# Substitutions in a minibinder against 7,8-dihydroneopterin aldolase

A phenylalanine on a helix, with a loop tyrosine nearby, marks this site on 7,8-dihydroneopterin aldolase from Oceanospirillaceae. The site also takes in neighbouring strands and a loop bearing an aspartate. Every structure and binding outcome described here is computed rather than measured.

Target sequence: MDKTFIRDLKVHAIIGVYDFERKHAQPLSFDIEMTSDLTKAGESDDLNYAINYAAVSQDVIDLTKSLKPQLIERLADAVAAMILEKYQPESVTIRISKPDAVAAASAVGVEITRSKNSQR

Starting 82-residue minibinder: GVREAIRELRDKAVRRLRERLGRAGEYLEEIIQFIFANILWEYANNPELRREIDRAYAEGPEALERRVREIYERFYRERVLR

The binder lays helix 2 across the site, while helix 1 meets target Asp100 and Ala103, and helix 4 meets target His24. Each mutant is made from the current lead, the best design so far.

1. True or false: would E30K/I31S outperform the starting design? Result: True, it is predicted to bind better and becomes the current lead. On helix 2, Lys30 keeps the glutamate's contact with target Tyr18 and also reaches Phe20, which the binder's smaller Ser31 still touches. Lysine's long chain may suit these rings, but neither substitution can be credited alone.

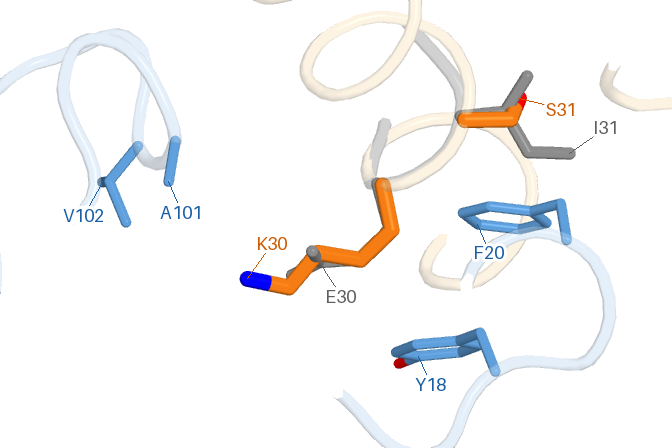
E30K/I31S near target Tyr18, Phe20, Ala101 and Val102, with old side chains gray, new ones orange and target residues blue. Dashes in these pictures mark polar contacts in a single prediction; the text goes by what most predictions agree on, which may be fewer bonds.

2. What is the binding consequence of D11E/Y27A? Result: Greatly reduced predicted binding. Glu11 on helix 1 makes fuller contact with target Ala103. Binder Tyr27, however, lies against target Tyr18, Asp19 and Phe20 and hydrogen-bonds to Asp19, whereas alanine only grazes Tyr18. Losing the ring probably outweighs any gain.

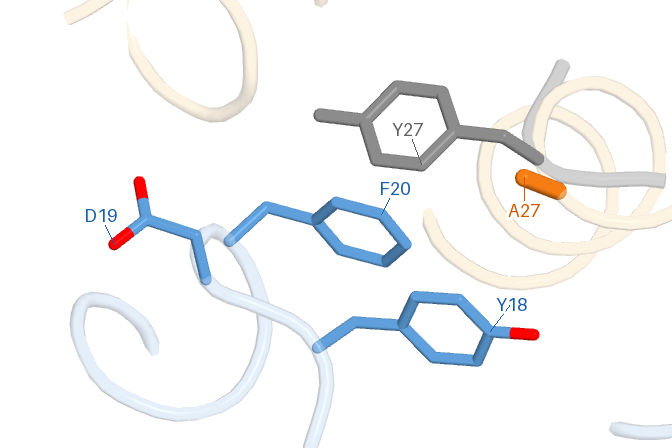
Y27A beside target Tyr18, Asp19 and Phe20.

3. How would Y27F/L40I change engagement with the target? Result: It weakens modelled engagement. Binder Phe27 still meets target Tyr18 and Phe20 but lacks the hydroxyl that bonds to Asp19. Binder Ile40 touches target Asp100 as leucine does. Either the missing hydroxyl or isoleucine's poorer fit in a helix could contribute.

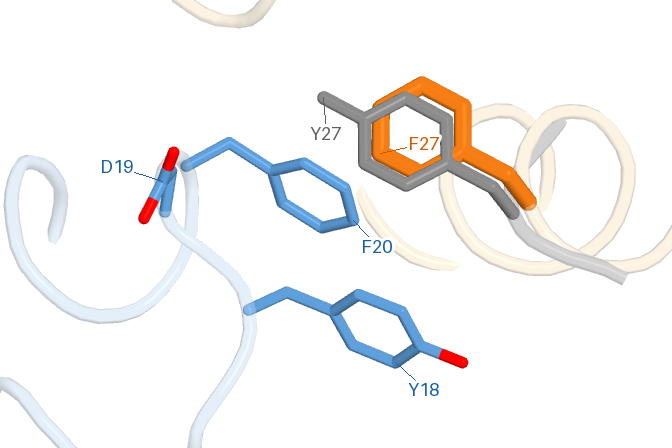
Y27F beside target Tyr18, Asp19 and Phe20.

4. Would Q33K/N38Y bind more weakly than the current lead, or more strongly? Result: Far more weakly, the prediction says. In the lead, binder Gln33 hydrogen-bonds to the backbone of target Ala103, and binder Asn38 to target His12 and the Ala25 backbone. The mutant cannot be placed reliably, so the loss of these amide bonds is only a plausible cause.

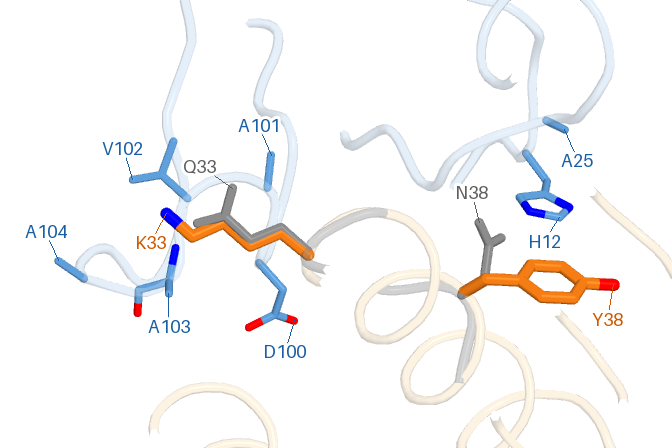
Q33K/N38Y laid onto the earlier design's pose, near target His12, Ala25 and Asp100 through Ala104.

5. True or false: would S31I/R79H outperform the current lead? Result: True, it is expected to bind better, and both substitutions carry forward. Binder position 31 returns to isoleucine, still against target Phe20. On helix 4, His79 keeps arginine's contact with target His24 and adds a hydrogen bond. Either change may help. Binder Tyr27 loses its bond to target Asp19, so that bond appears dispensable.

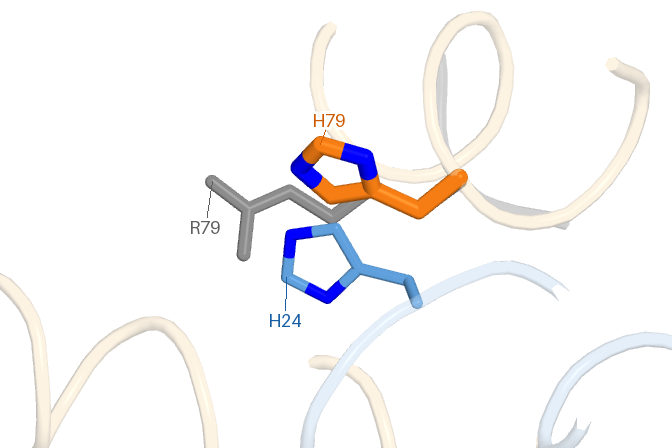
R79H beside target His24.

6. What does A44D/E73A mean for binding? Result: Predicted binding is essentially unaltered, and the lead stays. Neither position 44 on helix 2 nor position 73 on helix 4 touches the target consistently, before or after, which probably explains the tie.

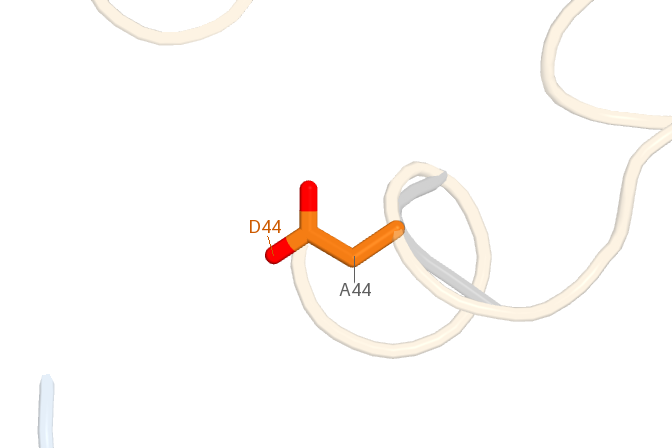
A44D, with no target residue close enough to draw.

7. How would N38H/H79T change engagement? Result: It sharply weakens computed engagement. Both substitutions replace binder residues that hydrogen-bond to target histidines, Asn38 to His12 and His79 to His24. A ring may be too bulky at 38 and threonine too short at 79, but the mutant's placement is too uncertain to tell.

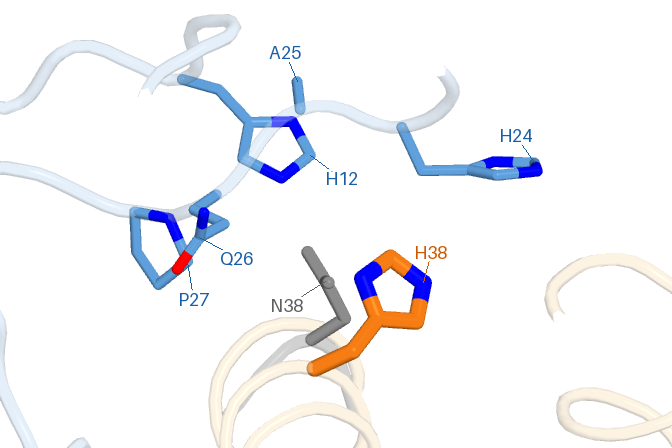
N38H near target His12 and His24 through Pro27.

8. Would Y27F/L40P bind more weakly or more strongly? Result: Much more weakly, by prediction. Binder Phe27 keeps the contacts with target Tyr18 and Phe20, but binder Pro40 loses leucine's contact with target Asp100. Hydrogen bonds from binder Gln33 and His79 also go, although Arg10 gains one. Proline probably distorts helix 2.

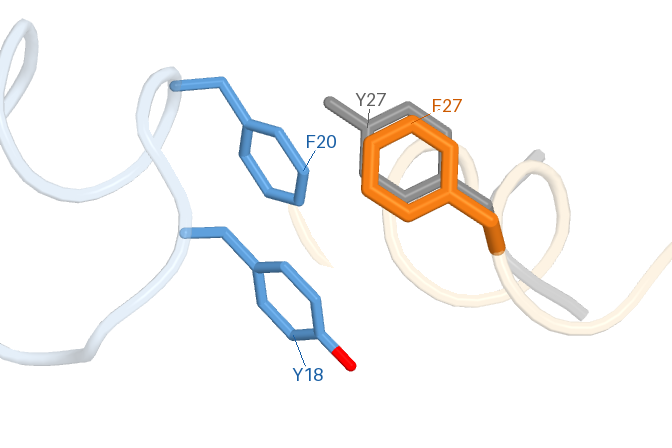
Y27F beside target Tyr18 and Phe20.

9. True or false: would R10K/F34L outperform the current lead? Result: False, it is predicted to fall far short. Binder Arg10 forms a salt bridge with target Asp100 and bonds to the Ala103 backbone, while binder Phe34 nestles among target Phe20, Glu21, His24 and Gln26. No dependable arrangement emerges for the mutant, suggesting that charge and hydrophobicity are not enough without the matching shapes.

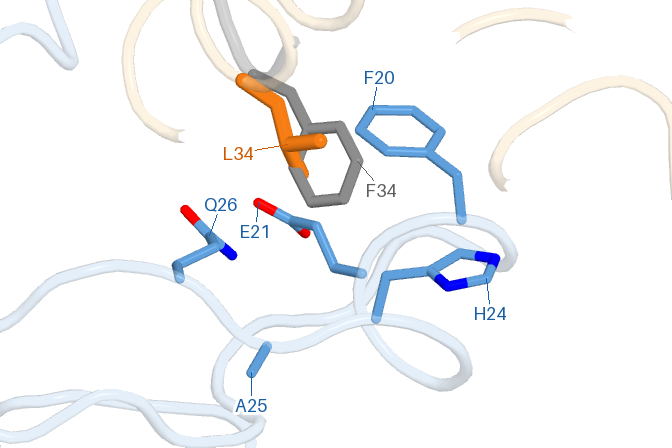
F34L near target Phe20, Glu21, His24, Ala25 and Gln26.

10. What is the binding consequence of K30R/F34M? Result: Greatly reduced modelled binding. Binder Arg30 adds a hydrogen bond to target Tyr18, but binder Met34 keeps only target Phe20 and Gln26, losing Glu21 and His24. A flexible chain seems a poor replacement for a broad, flat ring.

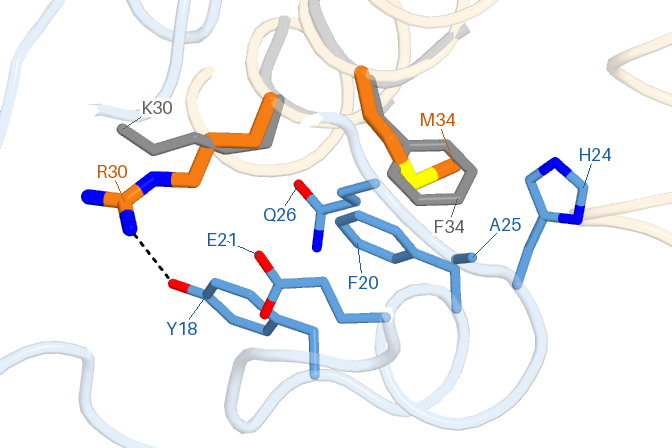
K30R/F34M near target Tyr18, Phe20, Glu21, His24 and Gln26.

11. How would V14I/E73A change engagement? Result: It strengthens predicted engagement, making this mutant the current lead. On helix 1, Ile14 only brushes target Ala103, as valine does, and binder position 73 still has no stable target contact. The contacts do not explain the gain.

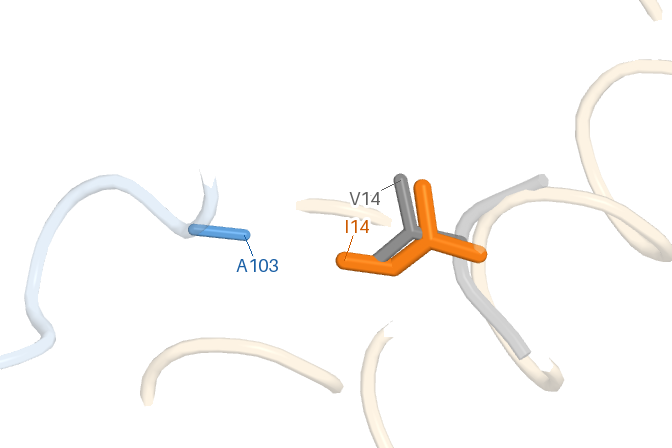
V14I beside target Ala103.

12. Would N38H/W41Y bind more weakly or more strongly? Result: Far weaker binding is expected. In the lead, binder Trp41 covers target Lys10, Val11, His12 and Pro27, and binder Asn38 bonds to that same histidine. Changing both may unseat this part of helix 2, though the mutant has no trustworthy placement to inspect.

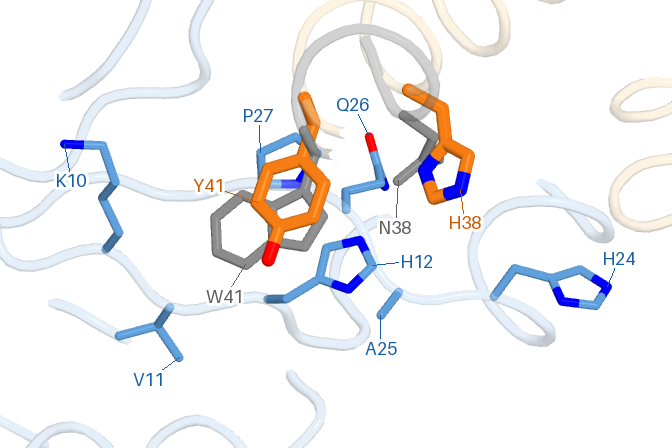
N38H/W41Y near target Lys10 through His12 and His24 through Pro27.

13. True or false: would R10E/W41Y outperform the current lead? Result: False, its computed binding is far worse. Binder Glu10 still touches target Ala103 but gives up arginine's backbone bond and salt bridge, and may repel target Asp100. Binder Tyr41 retains target His12 and Pro27 but misses Lys10 and Val11. New contacts from binder Arg3 and Arg7 do not make up the difference.

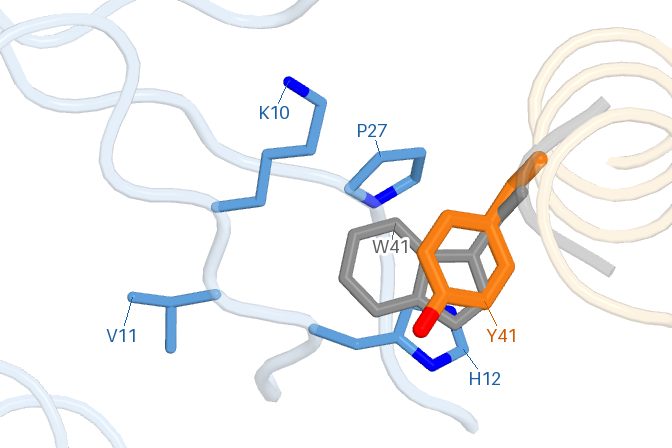
W41Y beside target Lys10, Val11, His12 and Pro27.

14. What does R10L/N38Q mean for binding? Result: A large predicted reduction. Leucine cannot reproduce binder Arg10's salt bridge with target Asp100. Binder Gln38 keeps an amide, but its extra length may misalign the bonds to target His12 and Ala25. This remains conjecture, since the mutant's position on the target is unresolved.

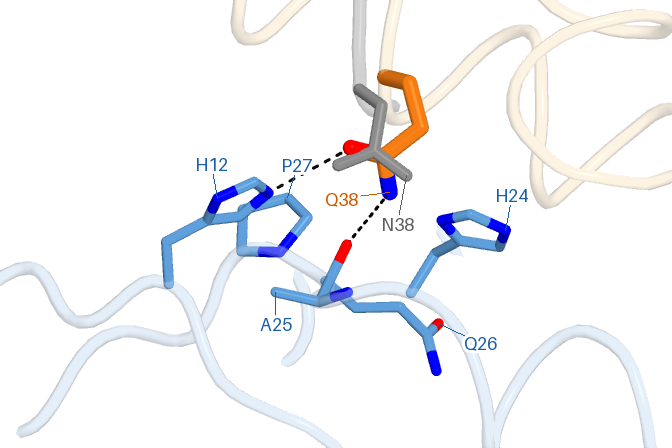
N38Q near target His12 and His24 through Pro27.

15. How would Y27L/F34S change engagement? Result: It greatly weakens modelled engagement. Binder Leu27 still meets target Tyr18 and Phe20, but binder Ser34 touches only Phe20, abandoning target Glu21, His24 and Gln26. Binder His79 also loses its hydrogen bond. Serine probably leaves a gap in the middle of the interface.

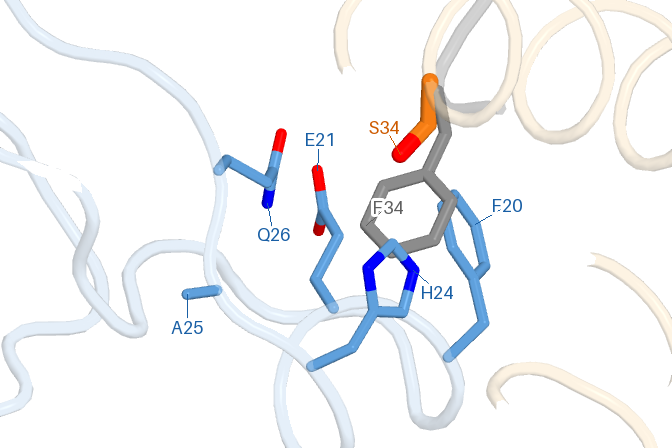
F34S near target Phe20, Glu21, His24, Ala25 and Gln26.

16. Would Y27W/Q33R bind more weakly or more strongly? Result: Much more weakly, according to the prediction. In the lead, binder Gln33 fits against the target loop from Ala101 to Ala103, and binder Tyr27 against target Tyr18 and Phe20. The larger replacements may crowd these spots, but the modelled complex is too doubtful to show it.

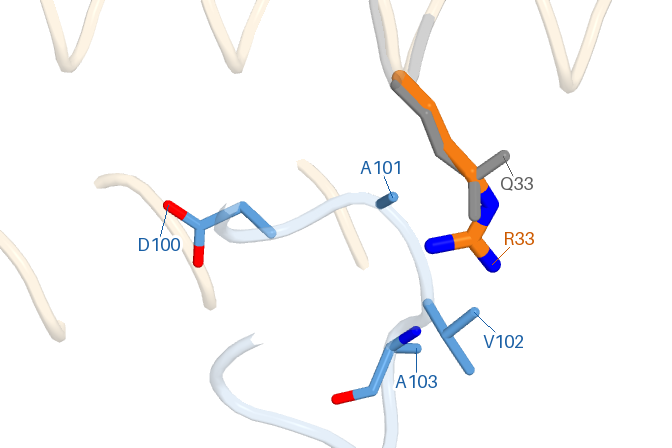
Q33R beside target Asp100 through Ala103.

17. True or false: would R7F/W41F outperform the current lead? Result: False, it is expected to bind far worse. On helix 1, Phe7 touches target Asp100 but cannot form arginine's salt bridge. Binder Phe41, like tyrosine, reaches only target His12 and Pro27, and binder Gln33 loses its bond to the target backbone. Both substitutions plausibly carry a cost.

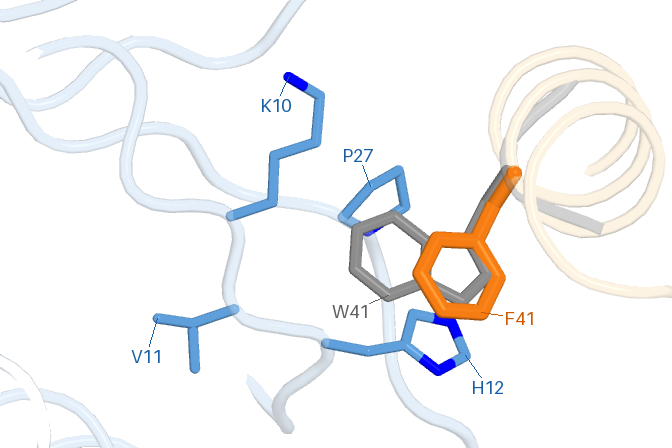
W41F beside target Lys10, Val11, His12 and Pro27.

The best design overall is mutant 11, which carries V14I/E30K/E73A/R79H relative to the start. It is predicted to bind far better than the starting design, with a confidently modelled interface.

Final sequence: GVREAIRELRDKAIRRLRERLGRAGEYLEKIIQFIFANILWEYANNPELRREIDRAYAEGPEALERRVREIYARFYREHVLR

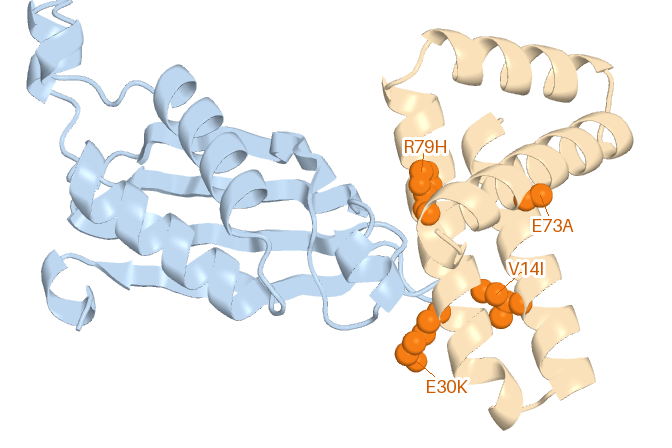
The final complex, with the target pale blue, the binder pale orange and side chains that differ from the start as orange spheres.

What does this target want? The predictions favor an aromatic and hydrophobic face on binder helix 2: Tyr27 against target Tyr18 and Phe20, supported by binder Lys30 and Ile31; Phe34 among target Phe20, Glu21, His24 and Gln26; and Trp41 across the target strands. They also favor the amides of binder Gln33 and Asn38 for bonding to the target backbone and His12, binder Arg7 and Arg10 for pairing with target Asp100, and binder His79 beside target His24.

The predictions disfavor smaller side chains at binder positions 34 and 41, larger ones at 33 and 38, alanine at 27, loss of the arginines facing target Asp100, and proline in helix 2. Because every mutant pairs two substitutions, each of these preferences is an inference.